# Design review: a minibinder against an Elstera phage tail assembly protein

This site posed a mixed chemical problem: arginines and lysines lay among acidic residues, exposed loop backbone and small nonpolar patches. A binder had to suit them all while competing with water for the polar groups. The target was a phage tail assembly protein from Elstera, possibly a single domain of it, and the binder was a 91-residue miniprotein. Every structure and binding effect described here was computed, not measured.

Target sequence: MDKLTYTLETPVQFTASRRVEELRFRSELKAGDLERLDRAEGRIGGTFQILAALSGEPVELIRALSAQDYLKIVEFLRPFCHPFLGTGAS

Starting binder: GLTAKEAAAQETEALEAEFEGIDTDELDNDTLEEVQKLQGELAKEGDAIVKKYPNNLRKLRREVRRVVRRLRRKLRRILRRNRRRRRRAAQ

Predicted structure:
């Protein structure tokens, strides 16, 4: 119900017919979302999978985010999902 | 005239609307991943077709329609299976 909305500074042209200008995230992880970490490629890959689960968007779209938007999204979600957003944002 | 990207956009529009209309919060994770895989396939194959036929819009449209038809069929099967699982869980 309660979605967290982040407006992209750099919109993503994901397909020829779809331009993405915002992402909406669930504010809570479900236990089933964590199963994606078993299939993830590295720690950043794990974060991509969590963002895909929370946003409902394919991981390919998450990979296409600008680095700045990606890092801002991680910080934006940190209060809600901190333990599982272990990016190399340092 | 239309560019290759604009022609591809016309051919994929309805399928993208189907993706956007899905309430992903009602899908289990396996189903959501299947749907997301199809979205990724559409993006990758559509981009490849646009790059392959930048000046042959007839062939571009034909190839994009083939991709769209295949992915739409897969998507509808995935969603039908999910609806059947929801009905059983509600009993």
């Amino acid at each position: 119900m309660d979605k967290l909305t982040y407006t992209l500074e750099t919109p993503v042209q994901f397909t020829a017919s779809r331009r993405v200008e915002e992402l909406r995230f669930r504010s809570e992880l479900k236990a089933g979302d964590l199963e994606r970490l078993d299939r993830a490629e590295g720690r950043i890959g794990g974060t991509f999978q969590i963002l895909a689960a929370l946003s409902g968007e394919p991981v390919e779209l998450i990979r296409a985010l600008s680095a700045q938007d990606y890092l801002k999204i991680v910080e934006f979600l940190r209060p809600f999902c901190h333990p599982f957003l272990g990016t190399g944002a340092s | 005239g239309l560019t290759a990207k604009e022609a591809a956009a016309q051919e994929t529009e309805a399928l993208e609307a189907e993706f956007e209309g899905i309430d992903t919060d009602e899908l289990d994770n396996d189903t959501l991943e299947e749907v997301q895989k199809l979205q990724g396939e559409l993006a990758k194959e559509g981009d490849a077709i646009v790059k392959k036929y930048p000046n042959n819009l007839r062939k571009l449209r034909r190839e994009v329609r083939r991709v769209v038809r295949r992915l739409r069929r897969k998507l509808r099967r995935i969603l039908r299976r999910n609806r059947r699982r929801r009905r059983r869980a509600a009993q």

## The binder's first and second helices

Gln36 to Ser shortened a second-helix side chain that hydrogen-bonded to target Arg36 and the backbone of target Ala52, Gly56 and Glu57, while resting against Glu57 and Pro58. Predicted binding was judged far worse than that of the starting design, which remained the running best. No reliable pose emerged, perhaps because serine was too small to span this site.

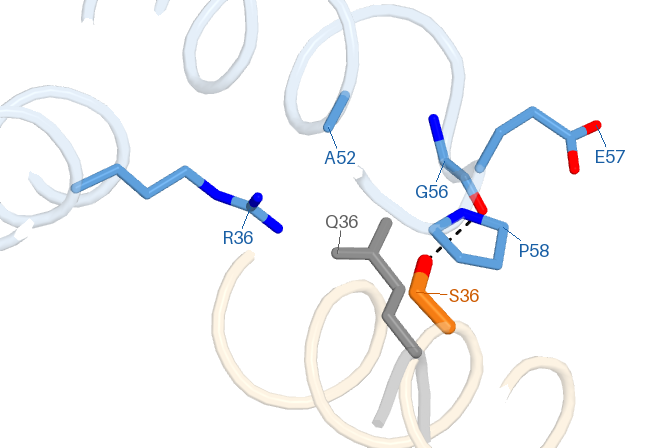
Gln36 to Ser, with the old side chain gray, the new one orange, and target Arg36, Ala52, Gly56, Glu57 and Pro58 blue. Only one of the repeated predictions is pictured each time, with dashes for its possible hydrogen bonds; the text counts only contacts that most of the models share.

Thr12 to Ile, in the first helix, removed a hydroxyl that hydrogen-bonded to target Ser17. Per the model, binding moved downward relative to the running best. The complex could not be placed with confidence, but a purely nonpolar side chain probably suited this polar loop poorly.

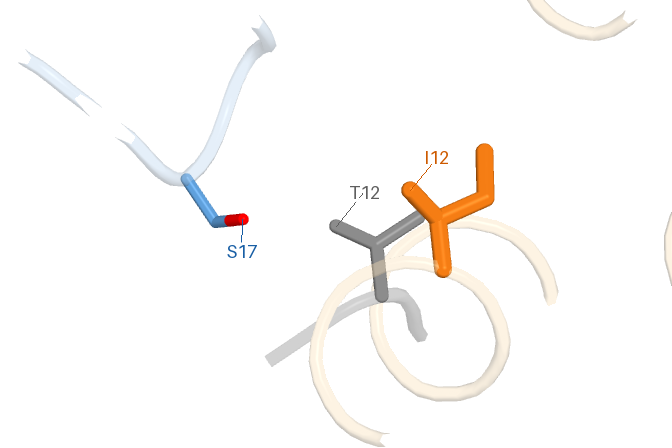
Thr12 to Ile beside target Ser17.

Asn29 to Ser, early in the second helix, replaced a residue that lay against target Gly32 and bonded to its backbone. Modelled binding was better than that of the running best, and the substitution was carried forward. Serine still touched Gly32 and now also met target Asp33, hydrogen-bonding to its backbone and side chain. Binder Leu27 gained a backbone bond to target Lys30 and binder Leu32 met target Ala53, although binder Glu33 lost its salt bridge to target Arg36. The smaller residue may have let this end of the helix settle closer.

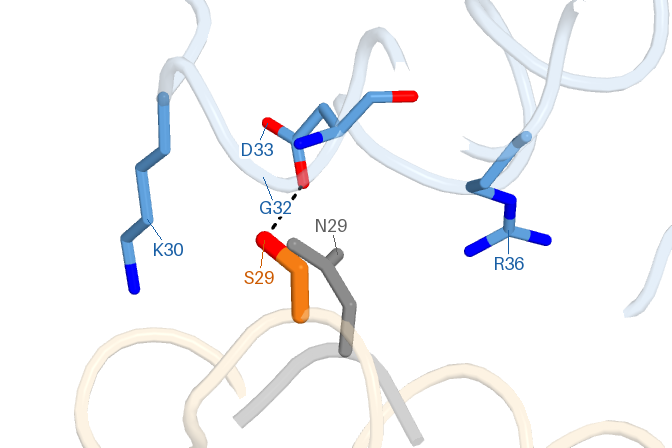
Asn29 to Ser near target Lys30, Gly32, Asp33 and Arg36.

Glu20 to Trp replaced a first-helix acid that lay along target Arg18 and formed a salt bridge with it. With tryptophan in place, the binder was predicted to bind worse. The ring kept the packing, so the lost charge pairing was the likely cost.

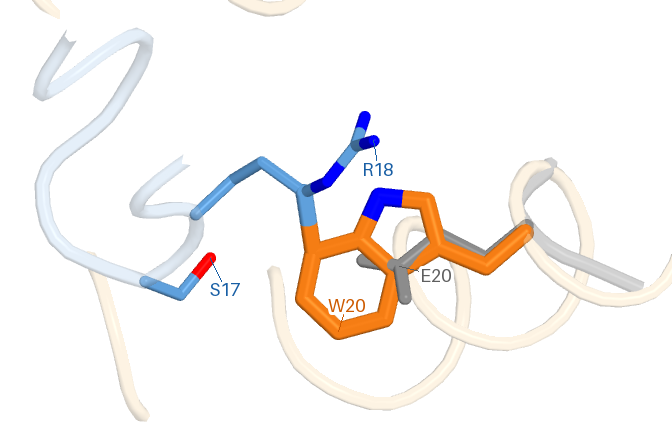
Glu20 to Trp beside target Ser17 and Arg18.

Glu16 to Asp shortened a first-helix residue that touched target Thr15 and hydrogen-bonded to it and to target Ser17. The binder's computed hold was stronger, and this variant became the running best. Aspartate made the same contacts, so they did not explain the gain. A shorter chain may have given up less freedom on binding.

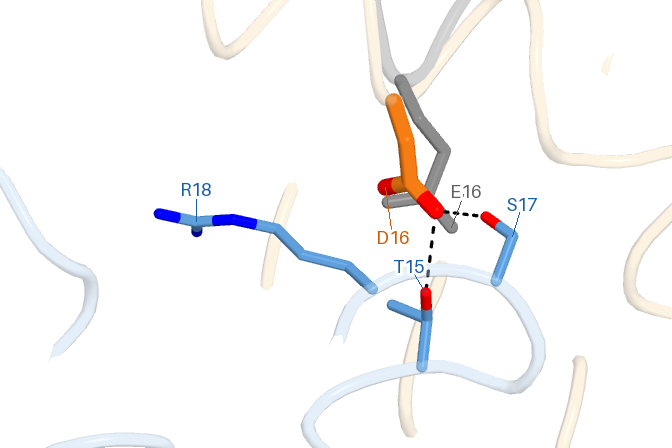
Glu16 to Asp near target Thr15, Ser17 and Arg18.

## Around target Arg36 and Arg39

Gln36 to Asn shortened the binder amide that reached target Arg36, Ala52 and the Gly56 to Pro58 loop. The model expected binding to fall. Asparagine kept the loop contacts but lost the bonds to Arg36 and Ala52, while binder Asp25 and Leu27 lost their backbone bonds to target Lys30. The amide alone apparently could not replace glutamine's reach.

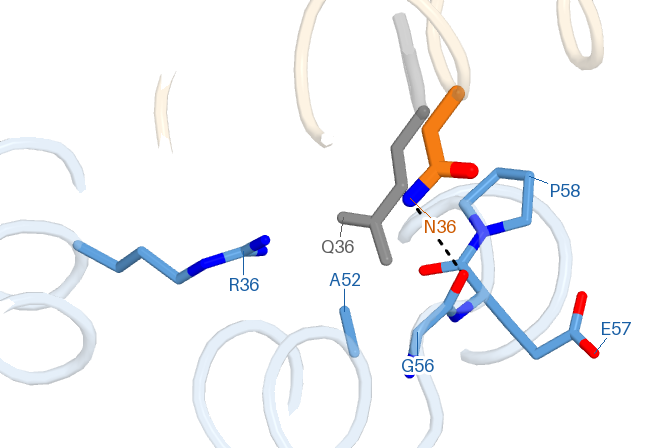
Gln36 to Asn among target Arg36, Ala52, Gly56, Glu57 and Pro58.

Glu33 to Asp altered a second-helix residue that leaned on target Arg36 and formed a salt bridge with target Arg39. Against the running best, its predicted binding was judged worse. Aspartate hardly reached either arginine. Binder Asp30 took over the pairing with Arg39, but binder Ser29 lost its bonds to target Asp33, suggesting that the shorter chain shifted the helix.

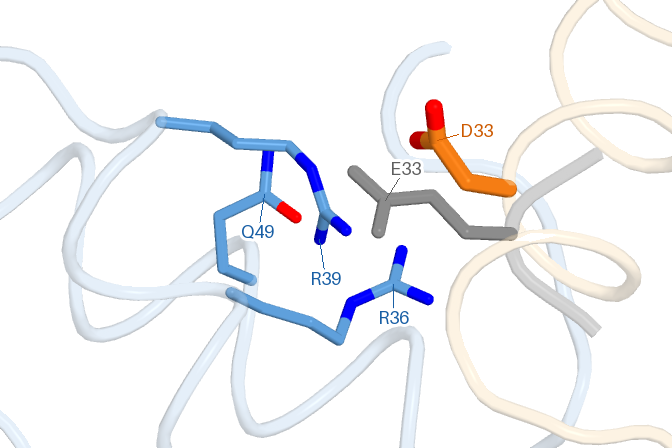
Glu33 to Asp near target Arg36, Arg39 and Gln49.

## The target's Ala16 and Ser17 turn

Lys5 to Glu reversed a charge early in the first helix, where the lysine only grazed target Ala16. Per the model, binding moved neither clearly up nor down, and Lys5 was retained. Glutamate was similarly peripheral, which probably explained the indifference.

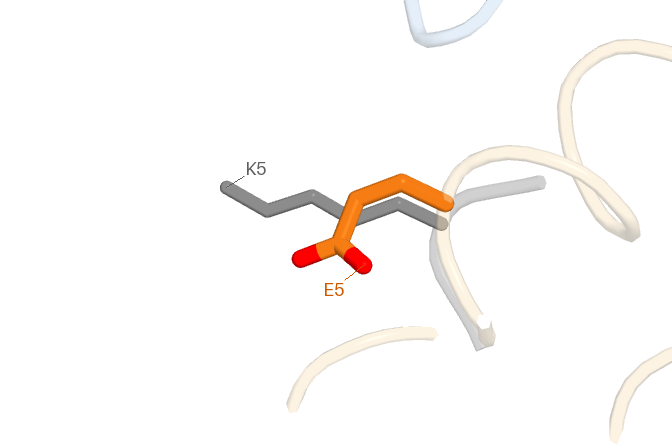
Lys5 to Glu, with no target residue close enough to be drawn.

Thr12 to Glu put an acid in place of the binder hydroxyl bonded to target Ser17. Predicted binding was better than that of the running best, so Glu12 joined Ser29 and Asp16. Glutamate bonded to the backbone of target Ala16 instead, and binder Leu32 eased away from target Ala53. A carboxylate is a good acceptor for an exposed backbone NH, which may account for the gain.

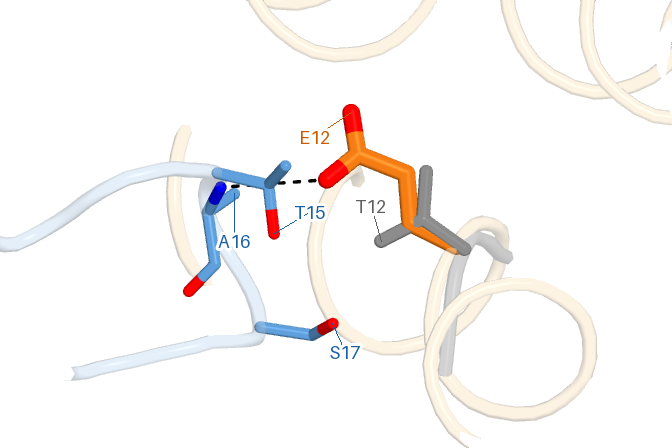
Thr12 to Glu beside target Thr15, Ala16 and Ser17.

## The middle of the interface and its flanks

Leu32 to Lys introduced a charge in the second helix, where leucine made only glancing contact with target Arg36, Ala53 and Gly56. With lysine in place, the binder was expected to bind far worse. No dependable pose was found. The position may have been too sheltered for a charged group, despite leucine's light contact.

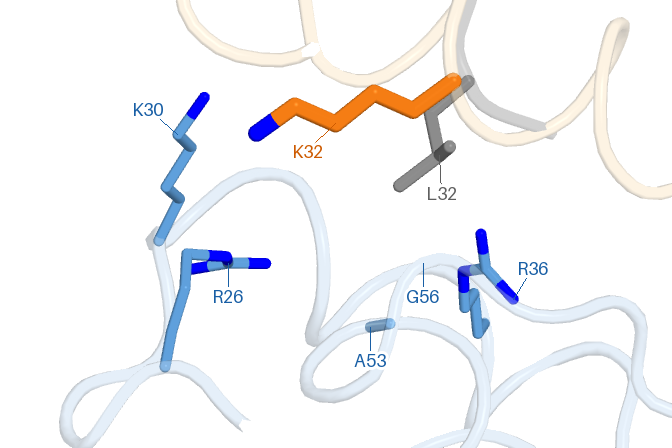
Leu32 to Lys, laid onto the earlier design's pose near target Arg26, Lys30, Arg36, Ala53 and Gly56.

Gln36 to Thr placed a branched side chain where the binder bonded to target Arg36 and the backbone of Ala52, Gly56 and Glu57. The modelled hold on the target was weaker. Threonine still touched target Glu57 and Pro58 but made none of those bonds, and probably lacked the bulk to compensate.

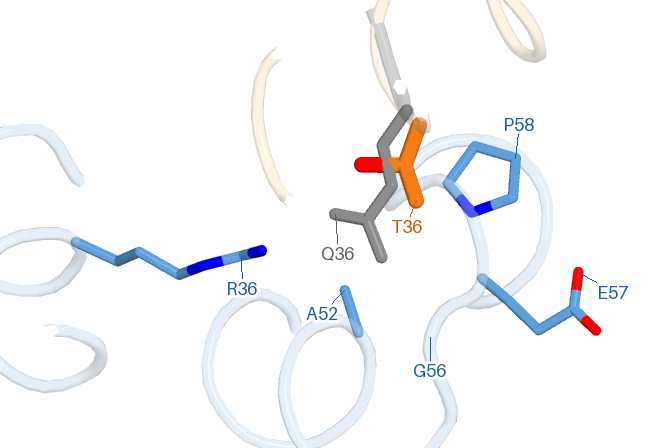
Gln36 to Thr among target Arg36, Ala52, Gly56, Glu57 and Pro58.

Glu12 to His replaced the binder carboxylate bonded to the backbone of target Ala16. The model expected binding to fall sharply. Histidine merely brushed target Thr15, and binder Asp16 and Leu42 lost their contacts with that threonine. The ring seemed unable to replace the backbone bond, loosening the neighbouring patch.

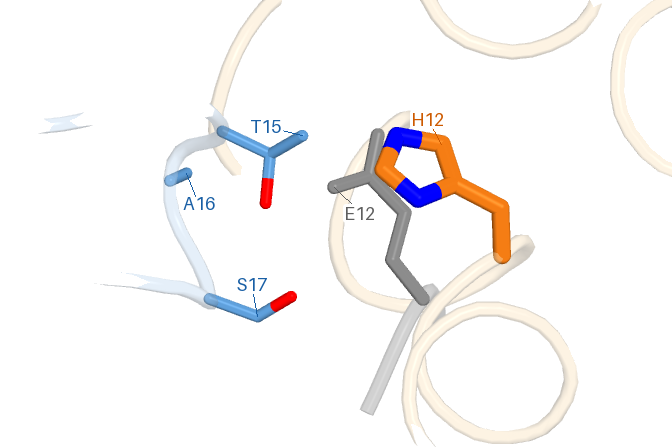
Glu12 to His beside target Thr15, Ala16 and Ser17.

Leu32 to Asp put a negative charge where the binder skimmed target Arg36, Ala53 and Gly56. Predicted binding was judged far worse than that of the running best. Aspartate made equally little contact, while binder Thr24 left target Gly56 and binder Asp25 lost its salt bridge to target Arg26. Since both charges fared badly, leucine's nonpolar character probably helped seat the adjoining binder loop.

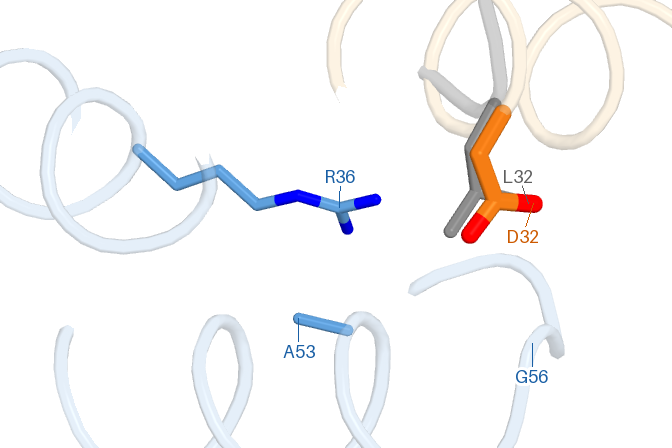
Leu32 to Asp near target Arg36, Ala53 and Gly56.

Glu33 to Asn shortened and neutralized the binder residue that touched target Arg36 and paired with target Arg39. Per the model, binding moved downward. Asparagine rested against Arg39 without a salt bridge, and binder Ser29 again lost its bonds to target Asp33. Aspartate had behaved similarly despite its charge, which pointed to the importance of length.

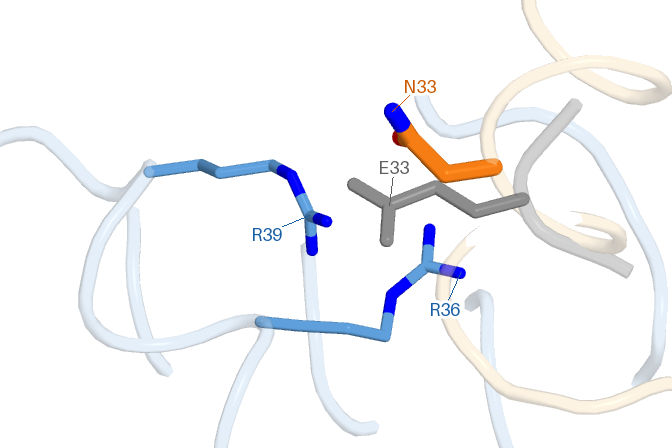
Glu33 to Asn beside target Arg36 and Arg39.

Ala43 to Leu enlarged a second-helix residue that sat against target Phe14. Computed binding was far worse than that of the running best. Leucine touched both Phe14 and target Glu60, but binder Ala9, Glu12 and Asp16 lost contacts along target Thr15 to Ser17. The extra bulk may have levered the first helix away.

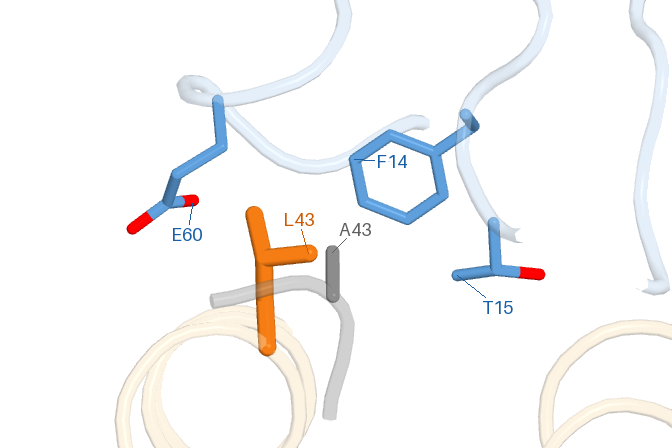
Ala43 to Leu near target Phe14, Thr15 and Glu60.

## The binder's connecting loop and the target's Gly56 loop

Leu27 to Glu changed a binder loop residue whose backbone hydrogen-bonded to target Lys30. With glutamate in place, the binder was predicted to bind far worse. The new residue made no consistent target contact, and binder Gln36 lost its bond to target Gly56. Although the original bond used the backbone, leucine's side chain may have held the loop in shape.

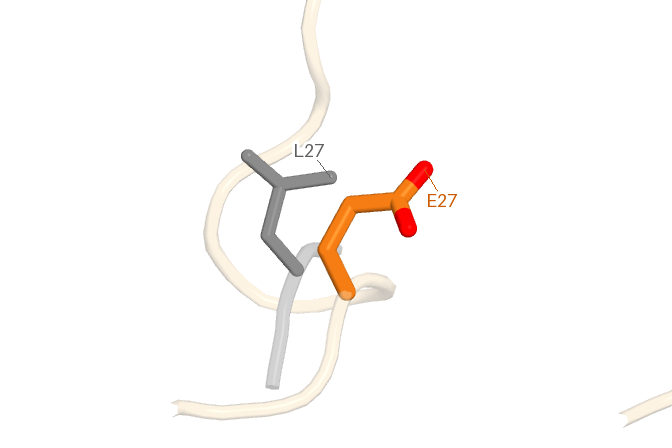
Leu27 to Glu, with no target residue near enough to be shown.

Gln36 to Trp put a large ring where the binder amide bonded to target Arg36, Ala52, Gly56 and Glu57. The predicted hold was essentially unchanged, and glutamine stayed. Tryptophan made none of those hydrogen bonds but lay against target Arg36, Ala52, Glu57, Pro58 and Val59. Broad packing apparently made up for the polar network.

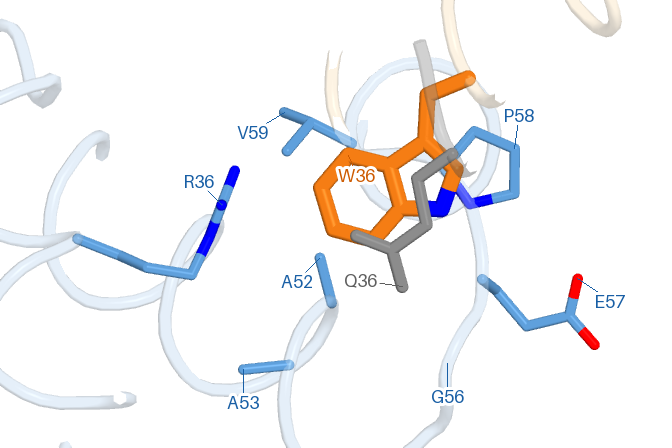
Gln36 to Trp among target Arg36, Ala52, Glu57, Pro58 and Val59.

Gln36 to Ala left a methyl group where the binder had bridged target Arg36, Ala52 and the Gly56 loop. The model expected binding to fall steeply. Alanine touched only target Pro58, and binder Thr24 and Asp25 lost contact with target Gly56 and Arg26, respectively. With neither hydrogen bonds nor bulk, it probably could not anchor the helix.

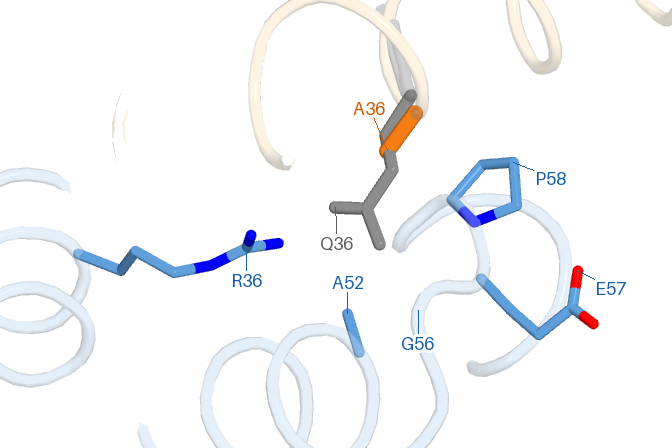
Gln36 to Ala among target Arg36, Ala52, Gly56, Glu57 and Pro58.

## The whole interface

The best design overall combined Asn29 to Ser, Glu16 to Asp and Thr12 to Glu, and was predicted to bind far better than the starting binder, with a confidently modelled interface.

Final binder: GLTAKEAAAQEEEALDAEFEGIDTDELDSDTLEEVQKLQGELAKEGDAIVKKYPNNLRKLRREVRRVVRRLRRKLRRILRRNRRRRRRAAQ

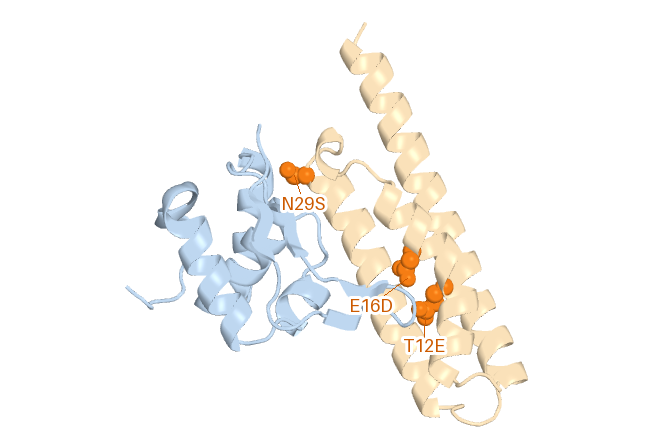
The final complex, with the target pale blue, the binder pale orange and the side chains changed from the start as orange spheres.

Along the binder's first helix, the predictions favored acids matched to target Thr15 through Arg18: Glu12 for the exposed backbone, Asp16 for the hydroxyls and Glu20 for the arginine. On the second helix, they favored a small polar Ser29 against target Asp33 and a Glu33 long enough to reach target Arg39. Binder position 36 did best when it spanned its site, through either glutamine's hydrogen bonds or tryptophan's packing.

The predictions disfavored shorter residues at binder positions 33 and 36, isoleucine or histidine at 12, tryptophan at 20, and leucine's bulk in place of Ala43. They also favored keeping binder Leu27 and Leu32: these side chains made little direct contact with the target, yet every charged replacement tried carried a large predicted cost.